Shaping a nanobody against the Doc toxin

The target is the Death on curing protein, or Doc toxin, from Sphingomonas, possibly just one domain of it. The binding site is a mostly helical surface, with a short strand near the start of the chain.

Target sequence: MKQLRWSRDARSDMSAIDAYYRPRNIPFAQRVLAQAVAAGRMLQQHPQAGQMIDDEGLRKWRVARTPYILLYRDTGTLLHIVRVMHAAQDWQSELP

Starting binder, a nanobody of 120 residues: QVQLQESGGGLVQPGGSLRLSCAASGSVSDLLNMGWYRQDPGKGRELVALIDIVGKPTYAGSVKGRFTISRDNAKNTVYLEMSSLKPEDTAVYYCNALLLISEDEAQIFWGQGTQVTVSS

Computed backbone of the complex, before any changes:
């Protein structure tokens, strides 16, 4: 079975999302985090579901009922979540 | 798989200070944010302070300037330095930790709670 891994940057993204929303809107914070994890699990089963956005296999997937996207790669043995970013952000300028 | 153990609660006079500690053990590689909540009888738990994975704190307005949260990632421990304590700070204080669990949920773990009593 393909492994699901959240990058250091993706973990930081999730950490920041939680820290921002938990004091402001607890149900929203919980929904974003739960939906992001669920999306990662779905992509583990369906790694080609997201739209390819570069020549190097990076894909994006909208996290349901949230304004966030997952940026990820399928390396064959690994479903690697690279970032969790707000869909309105200029995520291309945030990529290495 | 994460267990949280609080310490440092107790009885203190108004204006006094306490330091709470909470050590996480188990599968600590999945830890993201850690924090402190408190609960008055008959109310839900309210946020006191939260510290994110890079060490940036967030405080409730009622404790800002008096409490300081910090974390030691090498020891997987979060601290709450409480100063200028008031009777209104009397509560059970709970440590919490956010885990990024696979499957379809992120999970918040809670400690057993430690009593802080501010009374003359």
């Amino acid at each position: 079975m393909k492994q699901l891994r959240w990058s250091r940057d993706a973990r930081s993204d999730m950490s920041a999302i939680d820290a921002y929303y938990r004091p402001r809107n607890i149900p929203f914070a919980q929904r974003v985090l739960a939906q992001a994890v669920a999306a990662g699990r779905m992509l583990q089963q369906h790694p080609q579901a997201g739209q390819m956005i570069d020549d190097e296999g990076l894909r994006k997937w909208r996290v349901a009922r949230t304004p966030y996207i997952l940026l990820y790669r399928d390396t064959g043995t690994l479903l690697h979540i690279v970032r969790v970013m707000h869909a309105a952000q200029d995520w291309q300028s945030e990529l290495p | 798989q994460v267990q949280l153990q609080e310490s440092g609660g107790g009885l203190v006079q108004p204006g006094g200070s306490l330091r709470l500690s909470c050590a996480a053990s188990g599968s600590v590689s999945d830890l993201l944010n850690m924090g402190w909540y408190r609960q008055d009888p008959g109310k839900g738990r309210e946020l006191v302070a939260l510290i994110d994975i890079v060490g940036k704190p967030t405080y409730a307005g009622s404790v800002k300037g008096r409490f300081t949260i910090s974390r030691d990632n090498a020891k997987n421990t979060v601290y709450l330095e409480m100063s200028s304590l008031k009777p209104e700070d009397t509560a059970v204080y709970y440590c919490n930790a956010l885990l990024l669990i696979s499957e379809d949920e992120a999970q918040i773990f809670w400690g057993q709670g430690t009593q802080v009593t501010v009374s003359s």

Residues are numbered sequentially along each chain, not by an antibody scheme. Every structure and binding effect here is computed, not measured.

At the start, the binder's CDR1 loop sets L32 against target R11, while N33 hydrogen-bonds to target S15 and D18. Framework L47 meets target P23. In CDR2, L50 rests on target A19, and I53 on target S12 and S15. In CDR3, N96 hydrogen-bonds to target R22, while L98, L100 and A106 together cover target W6, M14, D18 and L33. Each step modifies the current lead, the best design so far, and is judged against it.

1. Is binding to the target preserved in the S29G variant? Result: No, predicted binding is reduced. S29, in CDR1, grazes target R11, whereas glycine keeps no steady contact. Framework Y37 gains contacts with target R22 and I26, but these do not compensate. Glycine may make the loop too flexible. The starting design remains the current lead.

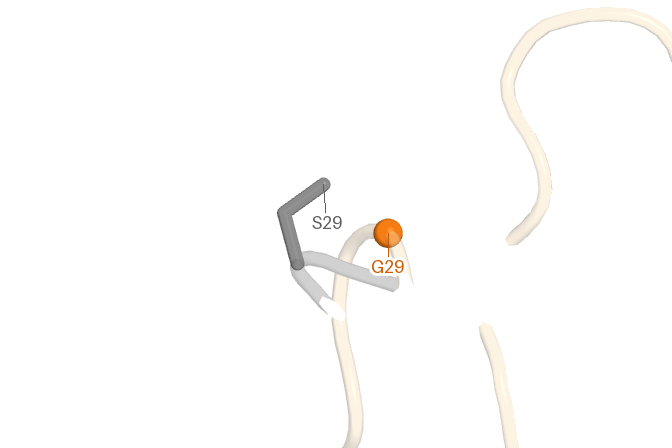
S29G, with the old binder overlaid on the new pose, the old side chain gray and the new residue orange; target residues, blue in other close-ups, are too distant to be drawn. Here and below, any dashes link polar atoms that lie close in one sampled model; only those that persist from model to model count as bonds in the text.

2. Should L50F be considered a gain-of-binding variant? Result: No, it is predicted to lose binding. Leucine and phenylalanine at this CDR2 position both rest on target A19, so the contacts do not explain the loss. Perhaps a rigid ring fits against the helix less comfortably. Leucine stays.

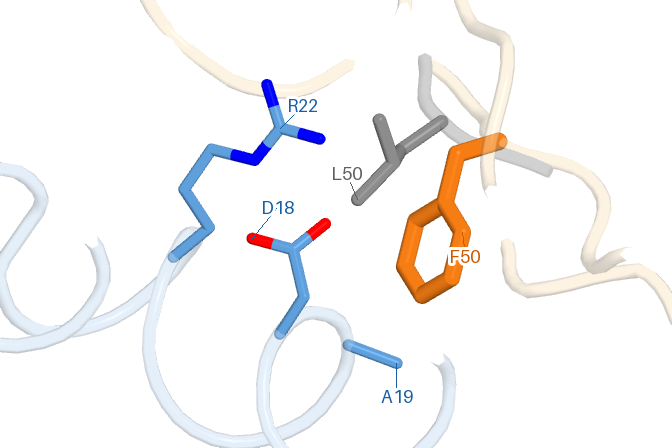
L50F beside target D18, A19 and R22.

3. Good or bad for binding: E103S? Result: Good, by prediction. E103, in CDR3, only brushes target R41. Serine lightly touches target V37 and R41, and binder Y37 settles against target R22. An acid near an arginine looks attractive, but without a steady salt bridge it may not repay the cost of shedding water. E103S enters the current lead.

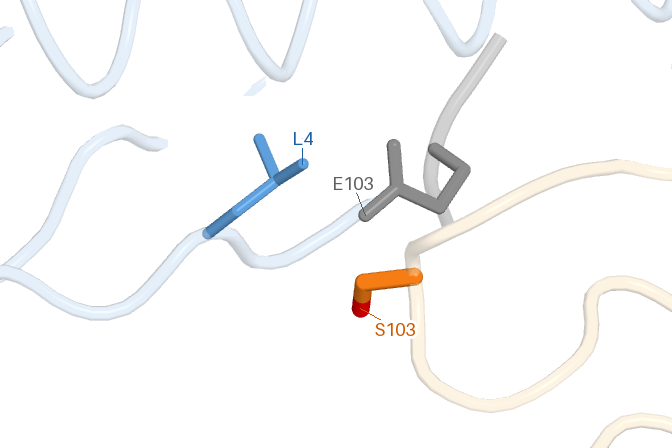
E103S near target L4, with the old binder overlaid on the new pose.

4. Does S29D with N33F reduce the binder's affinity for the target? Result: Yes, predicted affinity falls sharply. Beforehand, S29 skims target R11 and N33 hydrogen-bonds to target S15 and D18. Afterwards, the binder cannot be placed reliably on the target. Phenylalanine is bulky and cannot make asparagine's side-chain hydrogen bonds, a plausible cause, although the two CDR1 replacements are not tested apart.

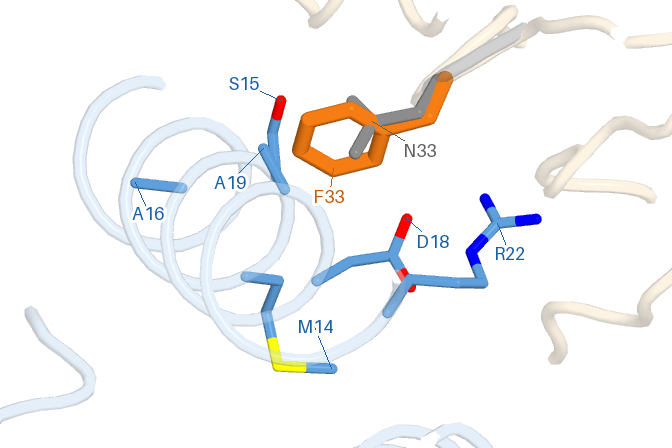
N33F overlaid on the earlier design's pose, among target M14, S15, A16, D18, A19 and R22.

5. Would V28N with D104G likely compromise the binder's hold on the target? Result: Yes, the modelled hold weakens. Position 28, in CDR1, has no lasting target contact in either form. In CDR3, D104 grazes target V37 and R41, and glycine adds only a faint touch of target W6. These contacts offer little explanation, and neither replacement is kept.

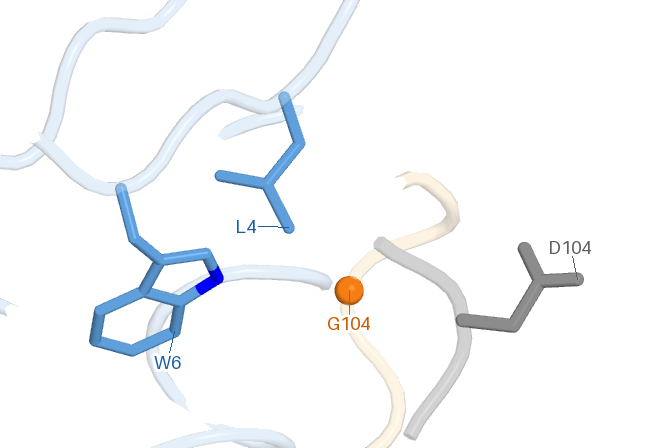
D104G near target L4 and W6, with the old binder overlaid on the new pose.

6. Is binding preserved when S29G is paired with E105W? Result: No, computed binding is reduced. In CDR3, tryptophan trades glutamate's slight contact with target V37 for packing against target A34. Position 29 stays at the fringe of target R11. Since S29G is unfavorable alone in step 1, we cannot tell whether the tryptophan helps or hurts.

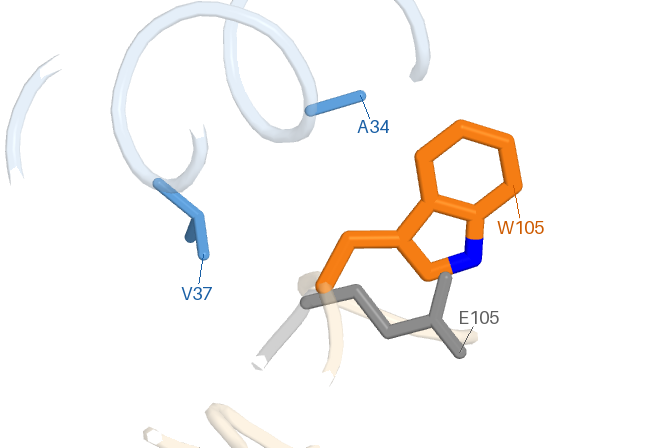
E105W beside target A34 and V37.

7. Should L31P with S103D count as a gain-of-binding variant? Result: No, the predicted loss is large. In CDR1, proline gives up leucine's light touch on target R11, and neighboring binder D30 exchanges its salt bridge to that arginine for a backbone hydrogen bond. Position 103 shifts its faint contacts from target V37 and R41 to L4 and R41. Proline may distort CDR1, and restoring an acid at 103 may undo the benefit of step 3.

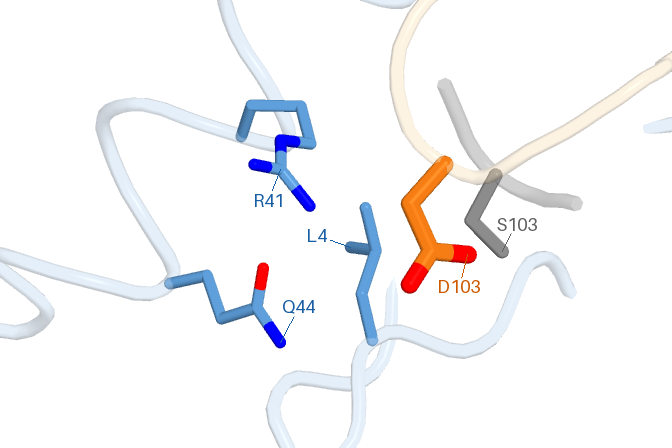
S103D with target L4, R41 and Q44.

8. Good or bad for binding: L98F? Result: Neither, as far as the prediction goes. L98, in CDR3, lies against target D18 and L33. Phenylalanine keeps both and also reaches target M14. There seems to be room for a ring, but an added contact need not be an improvement. The current lead keeps leucine.

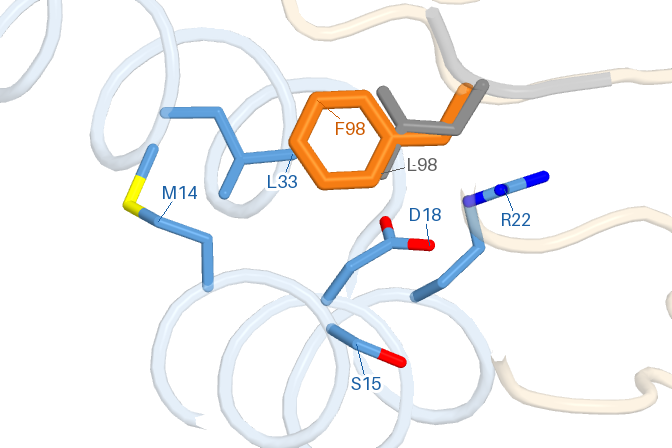
L98F among target M14, S15, D18, R22 and L33.

9. Does L50S with E105L reduce affinity? Result: Yes, computed affinity drops steeply. In the current lead, L50 sits against target A19 and R22, while E105 hardly reaches target V37. The variant has no dependable bound arrangement, so its contacts cannot be read. Small, polar serine probably removes useful nonpolar surface, though E105L may contribute to the loss.

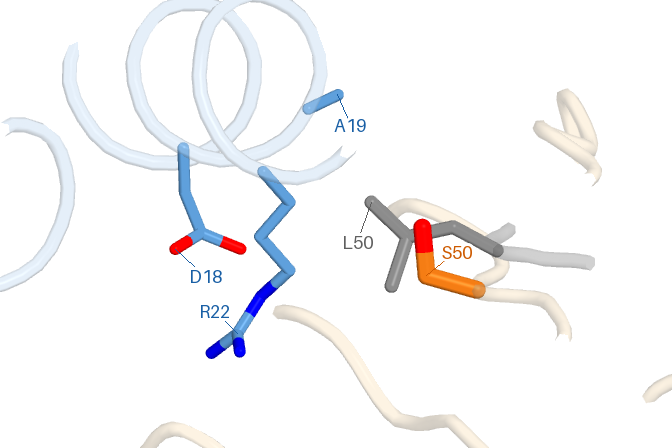
L50S with target D18, A19 and R22.

10. Would S102N with D104M likely compromise the hold? Result: Unlikely; the hold is predicted to tighten. Position 102 has no steady contact before or after. Where D104 only grazes target V37 and R41, methionine packs against target L4 and R41, and its backbone hydrogen-bonds to that arginine. Binder S103 also gains hydrogen bonds to target W6 and the backbone of target L4. A flexible nonpolar chain plausibly suits leucine and the hydrocarbon stem of arginine, but the credit belongs to the pair. Both join the current lead.

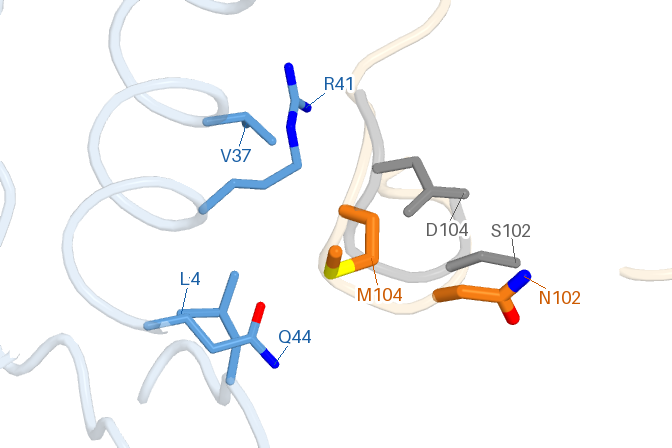
D104M and S102N with target L4, V37, R41 and Q44.

11. Is binding preserved in the S103N variant? Result: Yes, essentially preserved in the model. Asparagine loses serine's hydrogen bond and packing with target L4 and leans on target R5 and W6 instead. Its backbone still hydrogen-bonds to target W6. The exchange along this strand appears even, and serine stays.

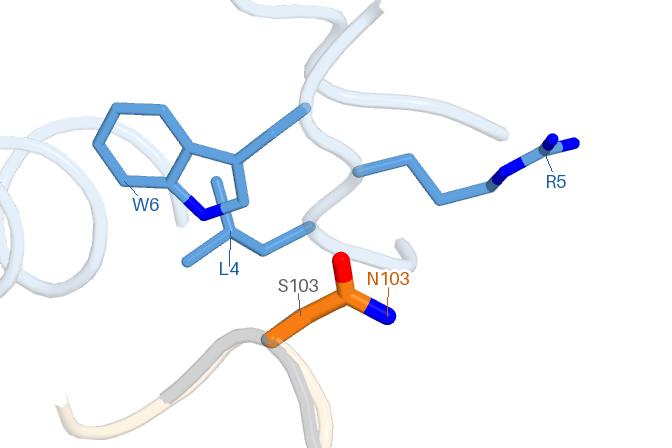
S103N beside target L4, R5 and W6.

12. Should D30P with S103T be considered a gain-of-binding variant? Result: No, predicted binding is much weaker. Proline presses against target R11, which D30 only brushes in the current lead. Threonine keeps serine's hydrogen bonds to target L4 and W6 but loses the packing against L4. Such modest changes hardly explain so large a loss. Proline's ring or threonine's branch may strain its loop.

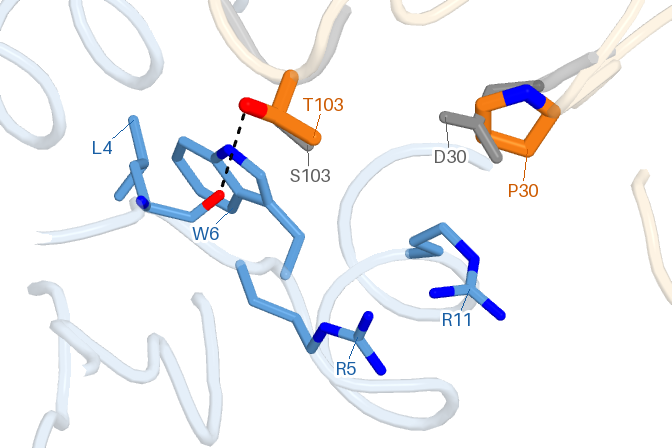
S103T and D30P with target L4, R5, W6 and R11.

13. Good or bad for binding: N33D? Result: Very bad, by prediction. Aspartate still hydrogen-bonds to target S15 and gains a bond to the backbone of target A19, but loses those to target D18 and the S15 backbone. Binder L50 also leaves target A19, and binder I108 leaves target Q30. The side chain has nearly the same shape, yet now puts a negative charge beside target D18, so repulsion in place of a hydrogen bond is the likely cause.

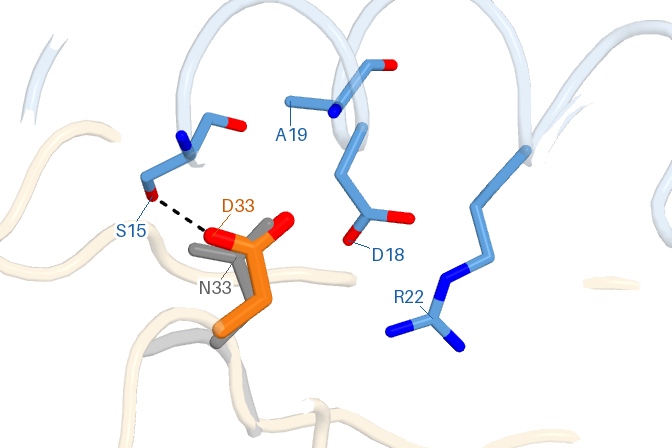
N33D among target S15, D18, A19 and R22.

14. Does L100E with S103W reduce affinity? Result: Yes, modelled affinity falls greatly. L100, in CDR3, packs against target W6 and R11, whereas glutamate offers only a salt bridge to R11. Tryptophan abandons serine's bonds to target L4 and W6 for a backbone bond to target R41. The new charge pair apparently cannot make up for the lost packing and strand contacts, although either replacement could dominate.

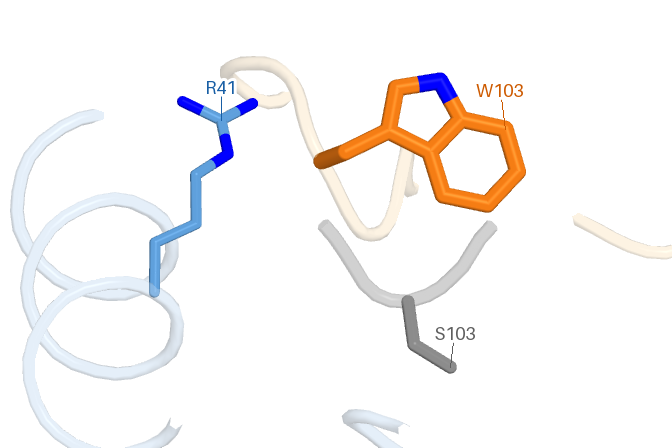
S103W near target R41, with the old binder overlaid on the new pose.

15. Would L32I with I108L likely compromise the hold? Result: Unlikely; the hold is expected to stay about the same. In CDR1, isoleucine keeps the contact with target R11 and adds target S15. In CDR3, leucine meets target R22 and Q30 just as I108 does. Swapping these isomers preserves size and nonpolar character, which may explain the tolerance. The current lead is unchanged.

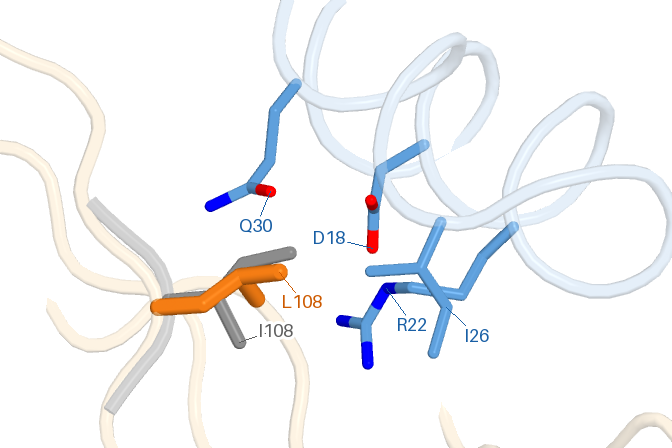
I108L with target D18, R22, I26 and Q30.

16. Is binding preserved with S103G and I108R together? Result: Yes, predicted binding is essentially preserved. Glycine keeps the backbone bond to target W6 but lets go of target L4. Arginine loses target Q30 and forms a salt bridge with target D18, while lying against the like-charged target R22. Elsewhere, binder D52 gains packing with target S15, but binder Y37 leaves target I26 and binder N96 loses its bond to target R22. Gains and losses seem to cancel, and neither replacement is adopted.

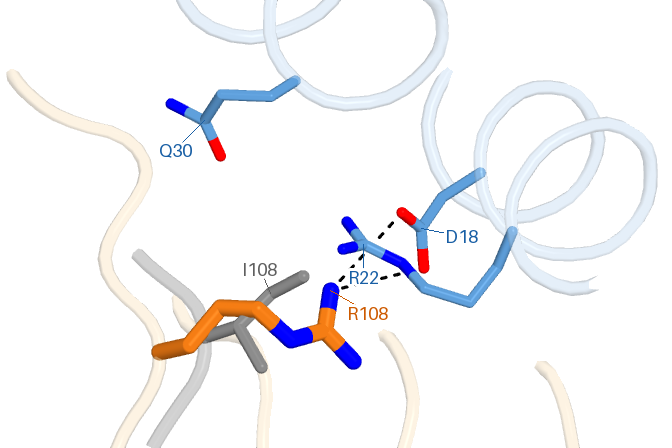
I108R with target D18, R22 and Q30.

17. Should A106I with I108L count as a gain-of-binding variant? Result: Yes, it gains binding in the model. In the current lead, A106 only skims target L33 and V37. Isoleucine packs against target L33 and A34, and binder L100 now reaches target V37. L108 keeps target R22 but loses Q30. Fuller coverage of this nonpolar helix face is a reasonable explanation, though A106I is not tested alone. Both replacements enter the current lead.

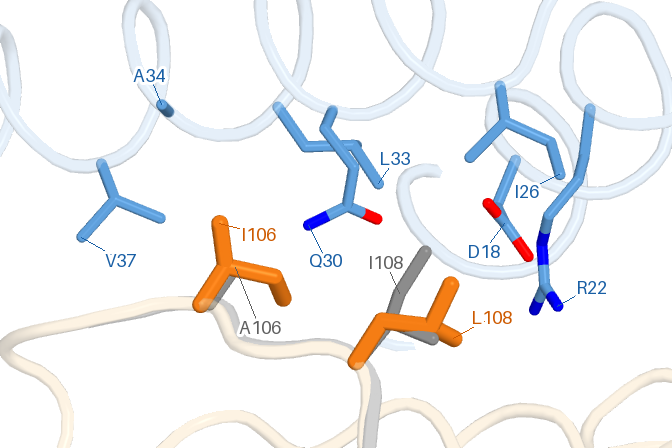
A106I and I108L with target D18, R22, I26, Q30, L33, A34 and V37.

18. Good or bad for binding: N33G with I106A? Result: Bad, according to the prediction. Glycine loses asparagine's bonds to target S15 and D18, and alanine keeps target L33 but not A34. Binder L100 leaves target V37, binder L50 gives up target A19 and meets P23, and the backbone of binder L32 gains a bond to target S15. Both replacements trim contacting side chains, so each may contribute to the loss.

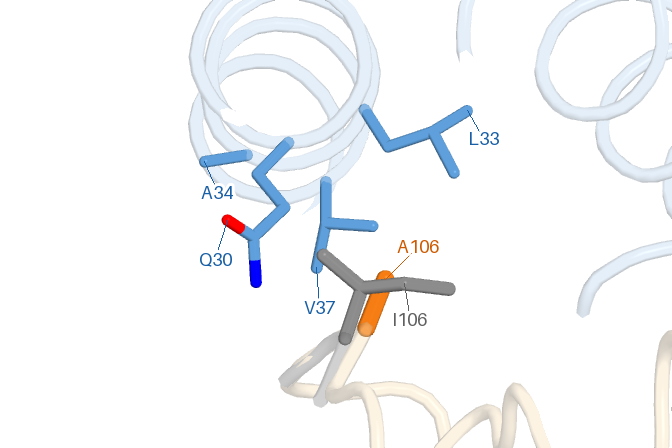
I106A beside target Q30, L33, A34 and V37.

19. Does D52N with L108V reduce affinity? Result: Yes, predicted affinity is lower. In CDR2, D52 brushes target S15 and A19, while asparagine sits more firmly on S15. The shorter valine loses target R22 and has no stable partner. Binder Y37 gains a hydrogen bond to that arginine, but packing is lost between binder N33 and target D18, and between binder I106 and target A34. Insufficient reach at 108 is one possible cause. Neither replacement is kept.

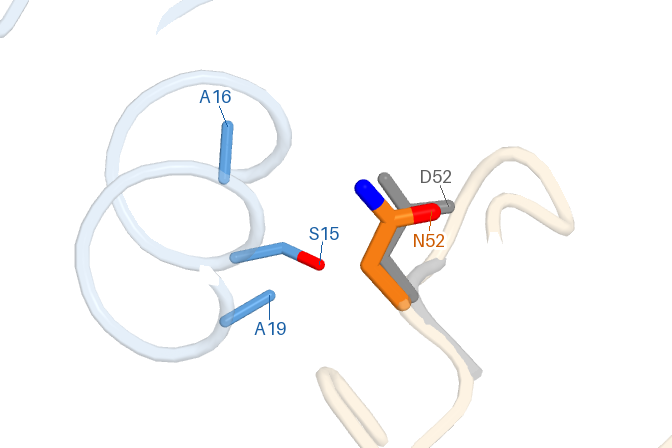
D52N beside target S15, A16 and A19.

The best design overall is the one from step 17, carrying S102N, E103S, D104M, A106I and I108L, all in CDR3. It is predicted to bind far better than the starting nanobody, and its interface is modelled with confidence.

Final sequence: QVQLQESGGGLVQPGGSLRLSCAASGSVSDLLNMGWYRQDPGKGRELVALIDIVGKPTYAGSVKGRFTISRDNAKNTVYLEMSSLKPEDTAVYYCNALLLINSMEIQLFWGQGTQVTVSS

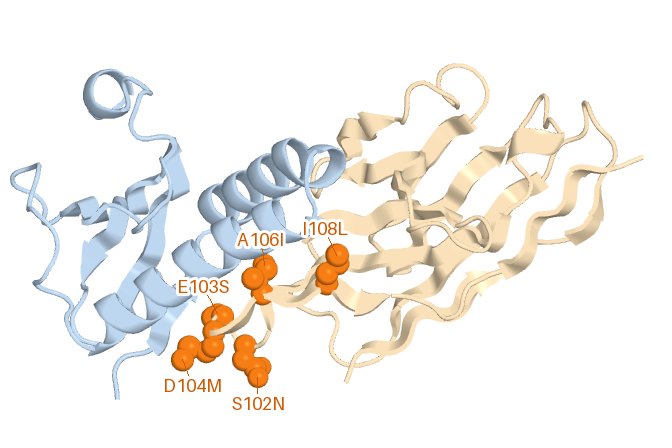
The whole final complex, with the target pale blue, the binder pale orange and the side chains that differ from the start as orange spheres.

What, then, does this target want from a binder? The predictions favor a neutral hydrogen-bonding side chain, asparagine, at binder position 33, facing target S15 and D18. Around it they favor aliphatic packing: L32 on target R11, I53 on target S12 and S15, and L50 on target A19 and R22. Binder Y37, N96 and L108 also gather around target R22, with binder L47 on target P23.

Along CDR3, the predictions favor substantial nonpolar side chains: leucine or phenylalanine at 98, L100 against target W6, R11 and V37, M104 against target L4 and R41, and I106 against target L33 and A34. At 103 they favor a small, uncharged residue such as serine or asparagine, whose backbone can bond to target W6.

The clearest things to avoid are an acid at 33, glutamate at 103, phenylalanine at 50 and glycine at 29. With less certainty, because the evidence comes from paired replacements, the predictions also disfavor proline at 30 or 31, phenylalanine or glycine at 33, polar residues at 50 or 100, aspartate, threonine or tryptophan at 103, and shorter side chains at 106 or 108.